# Shaping an antibody Fv against a MarR family regulator

The surface this antibody covers combines helical faces, short strands and loops, with exposed charges lying beside nonpolar patches. It belongs to a DNA-binding MarR family transcriptional regulator from Hyphomicrobiales. All structures and outcomes here are computed, and none has been measured.

Target sequence: MTDNERQRSAWSQLLSTHALTLRVIEGKLKAAGQPPLAWYDLLLELERAGGEMRIGDLAERLVVERYNMTRLLDRMSDDGLVERRPDPTDRRGALAVITPAGMARRADMWPHYRTAIDEAFSDALTGVEAAALAATLRKVKAHLKRD

Starting Fv: VH: EVKLHQSGAELVNPGASVKISCKAPGYDLFLSPIEWVKQRPGHGLEWIGEIDAEEEELNYNEKFKDKATFTADTSSNTAYMQLSSLTSDDSAVYYCAKKPFVYWGQGTTVTVSS VL: DIELTQSPSSMYASLGERVTITCKASQDISNNLNWFQQKPGKSPKTLIYHADFLLDGVPSRFSGSGSGQDYSLIISSLEFEDMGIYYCLQRNKKPLTFGGGTKLELK

The two are predicted to dock like this:
């Protein structure tokens, strides 16, 4: 088996494993009465950014089309988790801002999400295997972000 | 409720180093960046910098880049700040805080003797 | 660096009085401003996040307002427990910077 065949096999395993684990994790969140994982990811990105981001930048970080981003923000805003604010540097753009309720919701979701990750993914790996996988995936991400 | 817990007070000699720890029992400390802040007695506050262990990023206030060193130990869920080459100007209370500064640690008093 | 100028640096006020503390930034900080209170020997307690979001457990007599460069912390009716030092913090641009503080004392 050539190195290229091994690399393509690794891609196939990543793709199918991601699809399976995501379906299981989303199911566990739903069964626990939790919002979809996309809500957690959005809230965490805002929190990590210091509370706000341009909506275009947020959509790029989450790899989400703008139409879907607008729908997602509308639903989360209706729950009081985020607010839109005018972008003072671009009158056609807007900022998404996480609220205190949004930070609380992200924190409340984490125990459920952590348990779901452990059951669906982490319990199958040793700590050494998990560290190696994370390092390898970071390498691919860095390759994708080069000029 | 997220509670940041810092290591205890330190009395140290000039020229020495000190290492301050910051923990959050029951919470993953490194989901967001950890901020470090200095407060001298009777004075305001100064931002020392931040560590984002997830993205492996360090941002130091230029004023402190030769004074402070941030590290993180994910296995023990602990962030550290080391202060080196201590002088009397380093006598202060030092805080950790979780970005975006909603949760603060209780502070660690460092006293540099003369 | 963004400079935050708090006014006043200290003040005396009576119980039940409306208190306004201001924080002026040297440039637009787009509501990236927190207010926190510190009592003697205690750690900071954040009151207001992002200029005007009141945190859970903070009494409703506290409010924040402002935009651009000009921000205010308002205590609608001063209580004894509100004595202490109040600080603003801008989170818009590194290095993050703090106001010089406002010491609030009972008259």
């Amino acid at each position: 088996m050539t190195d290229n065949e091994r690399q393509r096999s690794a891609w196939s395993q990543l793709l199918s494993t991601h699809a399976l684990t995501l379906r299981v994790i989303e199911g566990k969140l739903k069964a626990a009465g939790q919002p979809p994982l996309a809500w957690y990811d959005l809230l965490l990105e805002l929190e990590r950014a210091g509370g706000e981001m341009r909506i275009g930048d947020l959509a790029e970080r989450l790899v989400v089309e703008r139409y879907n981003m607008t729908r997602l923000l509308d639903r989360m805003s209706d729950d009081g988790l985020v607010e839109r604010r005018p972008d003072p540097t671009d009158r056609r753009g807007a900022l998404a801002v996480i609220t205190p309720a949004g930070m609380a919701r992200r924190a409340d979701m984490w125990p459920h999400y952590r348990t779901a990750i452990d059951e669906a993914f982490s319990d199958a790996l040793t700590g050494v295997e998990a560290a190696a996988l994370a390092a390898t995936l970071r390498k691919v991400k860095a390759h994708l972000k080069r000029d | 409720e997220v509670k940041l817990h810092q290591s205890g007070a330190e009395l140290v000699n000039p020229g020495a180093s000190v290492k301050i720890s910051c923990k959050a029992p029951g919470y993953d400390l490194f989901l967001s960046p950890i901020e470090w802040v200095k407060q001298r007695p009777g004075h305001g506050l100064e931002w020392i910098g931040e560590i984002d262990a997830e993205e492996e990023e360090l941002n130091y206030n230029e004023k402190f880049k030769d004074k402070a060193t941030f590290t993180a130990d994910t296995s023990s869920n602990t962030a550290y700040m080391q202060l080196s080459s201590l002088t009397s100007d380093d006598s202060a209370v030092y805080y950790c805080a979780k970005k975006p500064f909603v949760y603060w640690g209780q502070g660690t008093t460092v006293t540099v003797s003369s | 660096d963004i400079e935050l100028t708090q006014s006043p640096s200290s003040m005396y006020a009576s119980l039940g009085e409306r208190v306004t503390i201001t924080c002026k930034a040297s440039q637009d900080i787009s509501n990236n401003l927190n207010w926190f209170q510190q009592k003697p020997g205690k750690s900071p307690k954040t009151l207001i996040y992002h200029a005007d979001f009141l945190l859970d457990g903070v009494p409703s007599r506290f409010s924040g307002s402002g935009s651009g460069q000009d921000y205010s912390l308002i205590i609608s009716s001063l209580e004894f427990e509100d004595m202490g030092i109040y600080y603003c913090l801008q989170r818009n641009k590194k290095p993050l910077t703090f106001g010089g503080g406002t010491k609030l004392e009972l008259k």

Numbering runs sequentially along each chain, without an antibody numbering scheme. Each variant is built on the running best and compared with it.

## Heavy-chain L31Q

Heavy-chain L31, in CDR-H1, rests against target L44 and W110, and its backbone hydrogen-bonds to target R48. Is L31Q predicted to let the binder engage the target more strongly?

Result: Yes, more strongly, and it becomes the running best. Glutamine keeps those contacts and also reaches target Y40, with a hydrogen bond. Its methylenes probably stand in for leucine while its amide satisfies a polar partner.

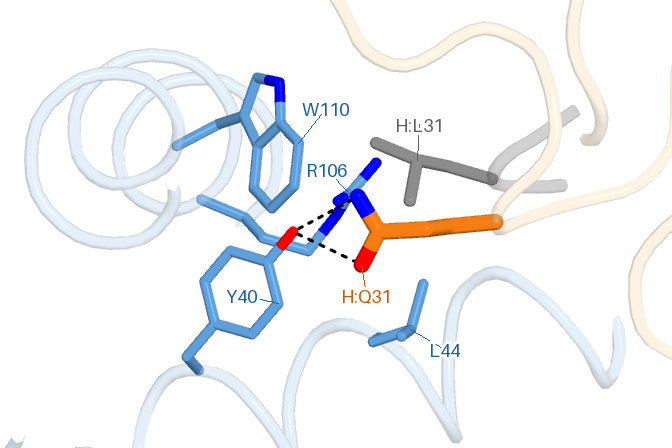
Heavy-chain L31Q near target Y40, L44, R106 and W110, with the old side chain gray, the new one orange and target residues blue. These views use one predicted model apiece and draw its polar contacts as dashes; the text counts only contacts that most of the models share.

## Heavy-chain D28N and E54Q

Heavy-chain D28 lies against target W110, while E54, in CDR-H2, grazes target R48. What is the expected affinity change when both acids become amides?

Result: None to speak of, so the running best stands. N28 still meets target W110, and Q54 settles against target R48. Neither acid was forming a salt bridge, which may explain why their charges seem dispensable.

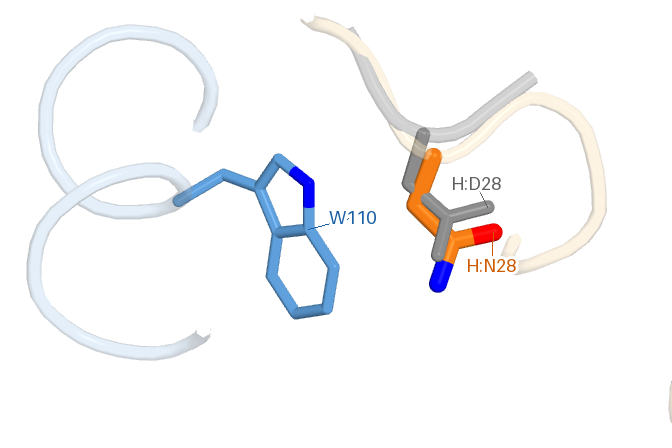
Heavy-chain D28N beside target W110.

## Light-chain Y49R

Light-chain Y49, a framework residue, hydrogen-bonds to the backbone of target G51 and I98 and nestles against I98, P100 and M103. Does Y49R show enhanced predicted affinity over the running best?

Result: No, greatly diminished, and it is dropped. The binder adopts a different pose, with R49 forming a salt bridge to target D123. A flexible, charged chain probably cannot replace a ring that both covers nonpolar surface and positions a hydroxyl against the backbone.

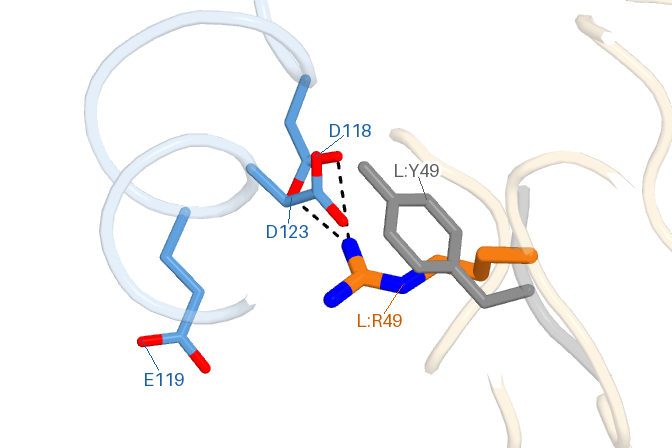
Light-chain Y49R near target D118, E119 and D123, with the old binder laid onto the new pose.

## Heavy-chain D28M

Heavy-chain D28 sits against the indole of target W110. Is methionine here predicted to strengthen engagement?

Result: No, it weakens it, and aspartate stays. M28 still touches target W110, and heavy-chain Q31 gains a hydrogen bond to target R106, so the contacts do not explain the loss. Since asparagine is tolerated, a short polar residue may suit this loop better.

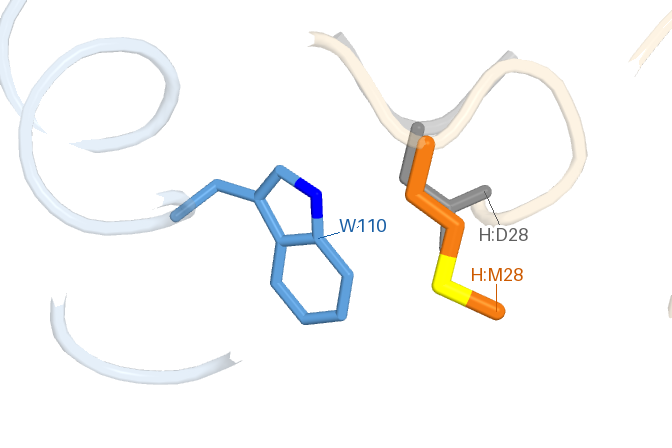
Heavy-chain D28M beside target W110.

## Heavy-chain P33I and light-chain N32R

Heavy-chain P33 leans on target R48, and light-chain N32, in CDR-L1, hydrogen-bonds to target E52. What is the expected affinity change for this pair?

Result: An increase, and both are carried forward. I33 keeps the contact with target R48, while R32 lies along target E52 and forms a salt bridge with it. Heavy-chain Q31 gains a hydrogen bond to target R106, though heavy-chain E55 loses its bridge to target R48. The new charge pair is a plausible cause, but neither substitution is tested alone.

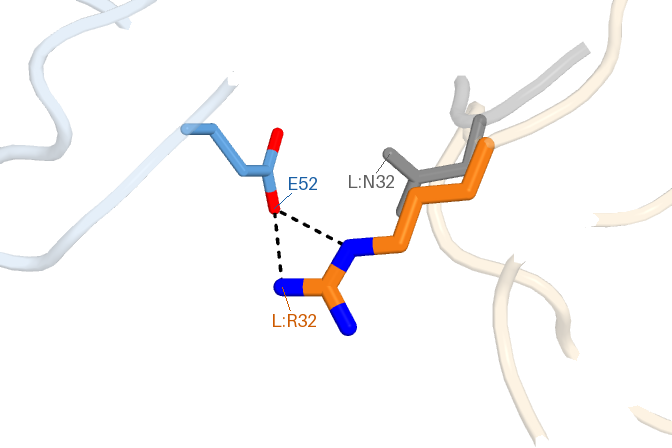
Light-chain N32R beside target E52.

## Light-chain I29V, S30R and N31K

In light-chain CDR-L1, I29 makes no lasting target contact, S30 brushes target E52, and N31 brushes target R85. Does this variant show enhanced predicted affinity?

Result: No, comparable, and it is set aside. V29 stays clear of the target. R30 forms a salt bridge with target E52, but K31 brings positive charge near target R85, and heavy-chain Q31 loses touch with target W110. Gains and losses may cancel.

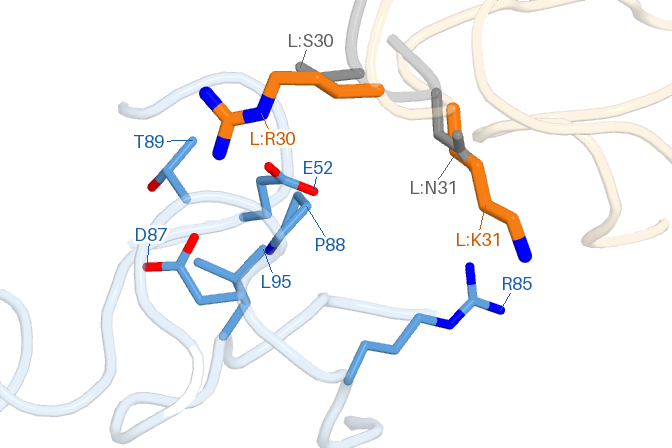
Light-chain S30R and N31K near target E52, R85 and P88.

## Heavy-chain L29I and S32F, light-chain N31K

Heavy-chain L29 has no consistent target partner, heavy-chain S32 skims target R106, and light-chain N31 skims target R85. Are these substitutions predicted to strengthen engagement?

Result: No, it stays about as strong, and the running best holds. I29 finds no partner, F32 only grazes target R48 and R106, and K31 again approaches target R85. Heavy-chain G26 and Y27 gain contacts with target W110, while heavy-chain Q31 stops resting on target Y40 and L44. CDR-H1 seems to trade one grip for another.

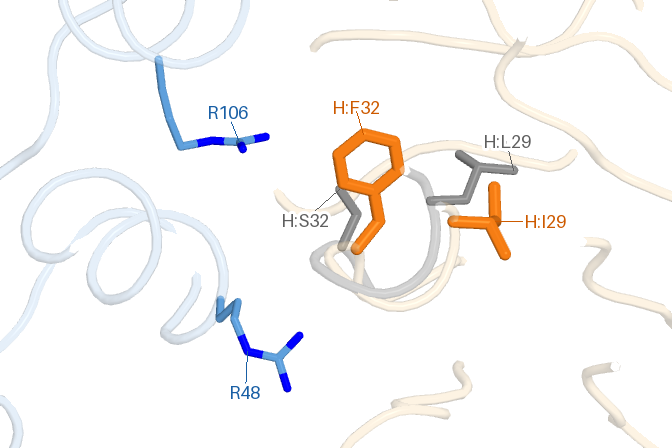
Heavy-chain S32F and L29I, with target R48 and R106.

## Heavy-chain S32F, light-chain S30R and R91L

Heavy-chain S32 and light-chain S30 lightly touch target R106 and E52, respectively. Light-chain R91, in CDR-L3, hydrogen-bonds to the backbone of target G50. What is the expected affinity change?

Result: An increase, and all three join the running best. F32 lies against target R106, R30 grazes target E52 and P88, and L91 makes no lasting contact. Heavy-chain G26 and Y27 engage target W110 and heavy-chain P100 meets target E47, although heavy-chain Q31 loses its bond to target R106.

An aromatic ring suits arginine, and removing R91 may spare the cost of burying a charge. S32F and S30R each appeared earlier in neutral combinations, but that does not isolate R91L as the cause.

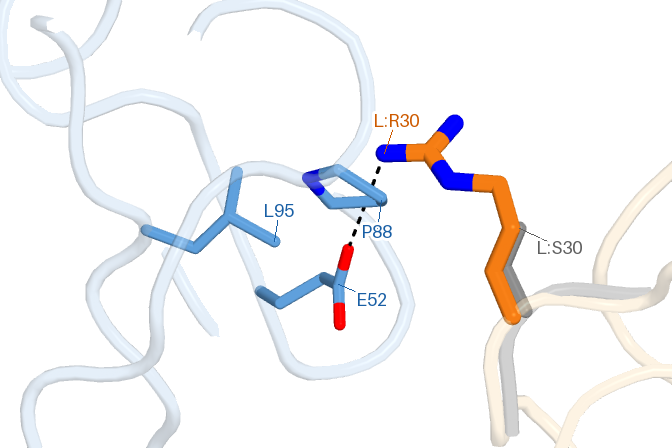
Light-chain S30R near target E52, P88 and L95.

## Heavy-chain K98E and P100I, light-chain Y49S

In heavy-chain CDR-H3, K98 forms a salt bridge with target E47 close to target R106, and P100 contacts target E47, G50 and M103. Light-chain Y49 spans target G51, I98, P100 and M103. Does this variant show enhanced predicted affinity?

Result: No, greatly diminished, and it is discarded. E98 loses the bridge and only brushes target M103. I100 keeps proline's contacts and adds target G51, but S49 merely grazes target P100. Losing the bridge, the tyrosine or both probably outweighs that addition.

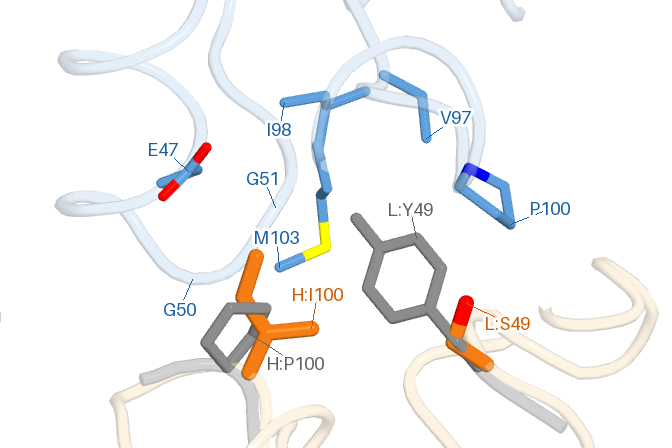
Heavy-chain P100I and light-chain Y49S near target E47, G50, G51, I98, P100 and M103.

## Heavy-chain Q31Y, K98R and K99Y

Heavy-chain Q31 hydrogen-bonds to target Y40 and touches L44 and W110. Heavy-chain K98 pairs with target E47, and K99 rests on target G50. Are these larger side chains predicted to strengthen engagement?

Result: No, they weaken it greatly, and none is kept. R98 preserves the salt bridge and Y99 spreads across target R48, A49 and G50. However, Y31 loses target Y40, and heavy-chain G26 loses its backbone bonds to target W110 and R114. Despite new contacts elsewhere, the added bulk may unseat CDR-H1.

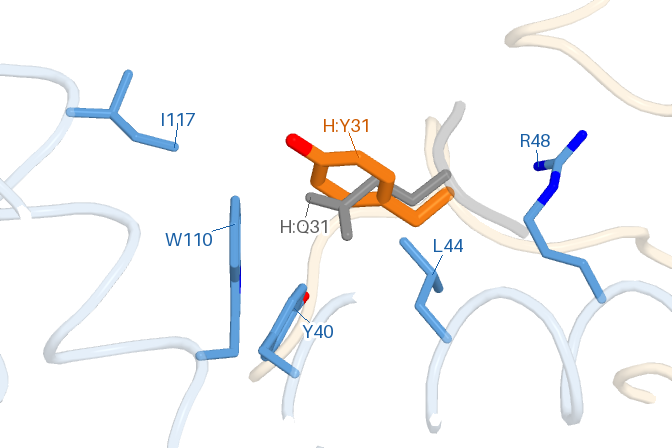
Heavy-chain Q31Y among target Y40, L44, R48, W110 and I117.

## Heavy-chain K99N, light-chain R30D and D52N

Heavy-chain K99 contacts target G50, light-chain R30 skims target E52 and P88, and light-chain D52 forms a salt bridge with target R85. What is the expected affinity change?

Result: A decrease, so the running best remains. N99 hydrogen-bonds to the backbone of target E47 and R48, and D30 touches target P88. N52 retains only a hydrogen bond to target R85, and heavy-chain P100 leaves target E47. The lost charge pair may contribute, though its share cannot be separated.

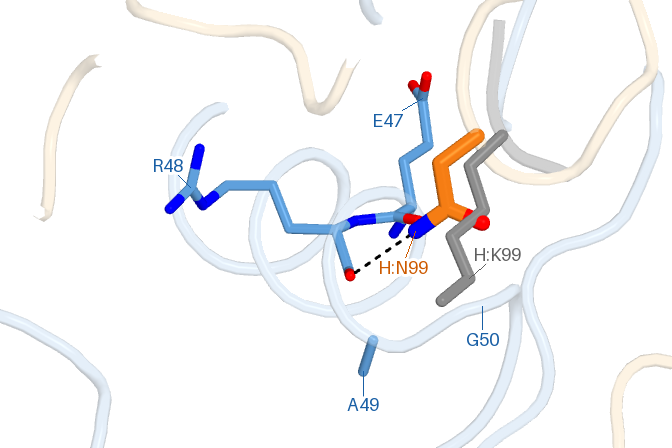
Heavy-chain K99N beside target E47, R48, A49 and G50.

## Heavy-chain D52E and light-chain F53N

Heavy-chain D52 forms a salt bridge with target R48. Light-chain F53, in CDR-L2, covers target E83, R85, V97, T99 and P100. Does this variant show enhanced predicted affinity?

Result: No, greatly diminished, and it is dropped. The new heavy-chain glutamate keeps the bridge, but N53 reaches only target P100, and heavy-chain P100 again leaves target E47. A small amide probably cannot replace the ring across these strands, although a cost from D52E remains possible.

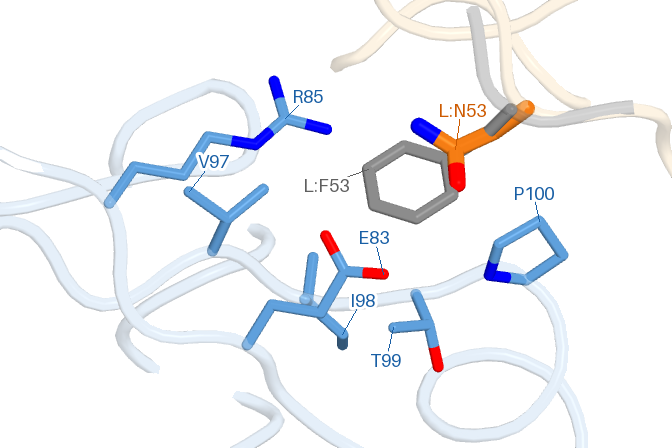
Light-chain F53N near target E83, R85, V97, T99 and P100.

## Light-chain I29V and L55I

Light-chain I29 lacks a steady partner on the target, while L55 rests on target P100. Is this pair predicted to strengthen engagement?

Result: No, it stays about as strong, and neither is adopted. V29 remains out of contact, I55 keeps target P100, and heavy-chain E55 gains a salt bridge to target K141. Either branched nonpolar residue apparently suits the proline.

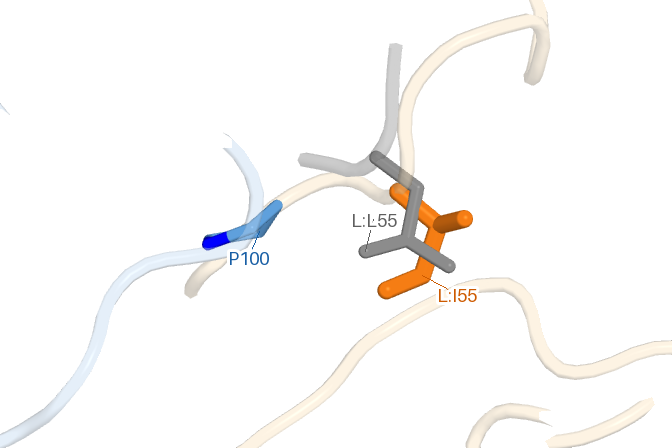
Light-chain L55I beside target P100.

## Light-chain N31K and L55I

Light-chain N31 grazes target R85, and L55 contacts target P100. What is the expected affinity change?

Result: None to speak of, and the running best stands. I55 again preserves its contact. K31 nears the like charge of target R85 without evident cost, perhaps because solvent screens this edge of the interface.

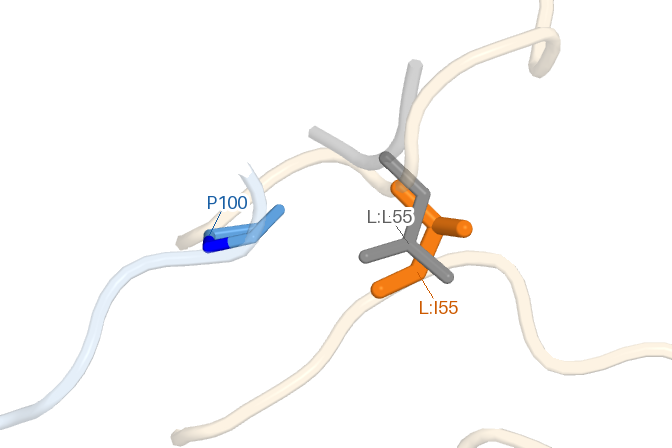
Light-chain L55I next to target P100.

## The overall best design

The overall best carries heavy-chain L31Q, S32F and P33I with light-chain S30R, N32R and R91L. It is predicted to bind far more strongly than the starting Fv, with a confidently modelled interface.

Final Fv: VH: EVKLHQSGAELVNPGASVKISCKAPGYDLFQFIIEWVKQRPGHGLEWIGEIDAEEEELNYNEKFKDKATFTADTSSNTAYMQLSSLTSDDSAVYYCAKKPFVYWGQGTTVTVSS VL: DIELTQSPSSMYASLGERVTITCKASQDIRNRLNWFQQKPGKSPKTLIYHADFLLDGVPSRFSGSGSGQDYSLIISSLEFEDMGIYYCLQLNKKPLTFGGGTKLELK

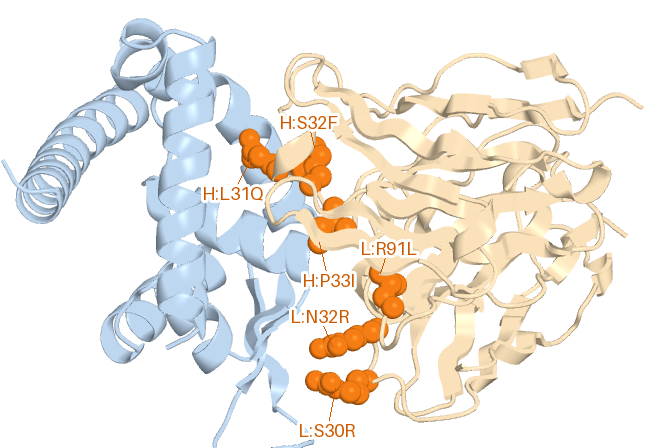
The whole final complex, with the target pale blue, the binder pale orange and side chains that differ from the start as orange spheres.

## What this target wants from a binder

The predictions favor aromatic cover around target V97 to M103: light-chain Y49, whose hydroxyl also reaches the target backbone, and light-chain F53, with leucine or isoleucine at light-chain 55. On the helices, they favor heavy-chain Q31 between target Y40, L44 and W110, and a short polar residue at heavy-chain 28. Heavy-chain F32 and I33, against target R106 and R48, arrive in favorable combinations.

The favored design also matches charges: heavy-chain K98 with target E47, heavy-chain D52 with target R48, light-chain R32 with target E52, and light-chain D52 with target R85.

The predictions argue against replacing light-chain Y49 with arginine or placing methionine at heavy-chain 28. Less directly, since these changes come in groups, they discourage shrinking either light-chain aromatic, breaking the salt bridges to target E47 and R85, or adding bulk at heavy-chain 31, 98 and 99 together.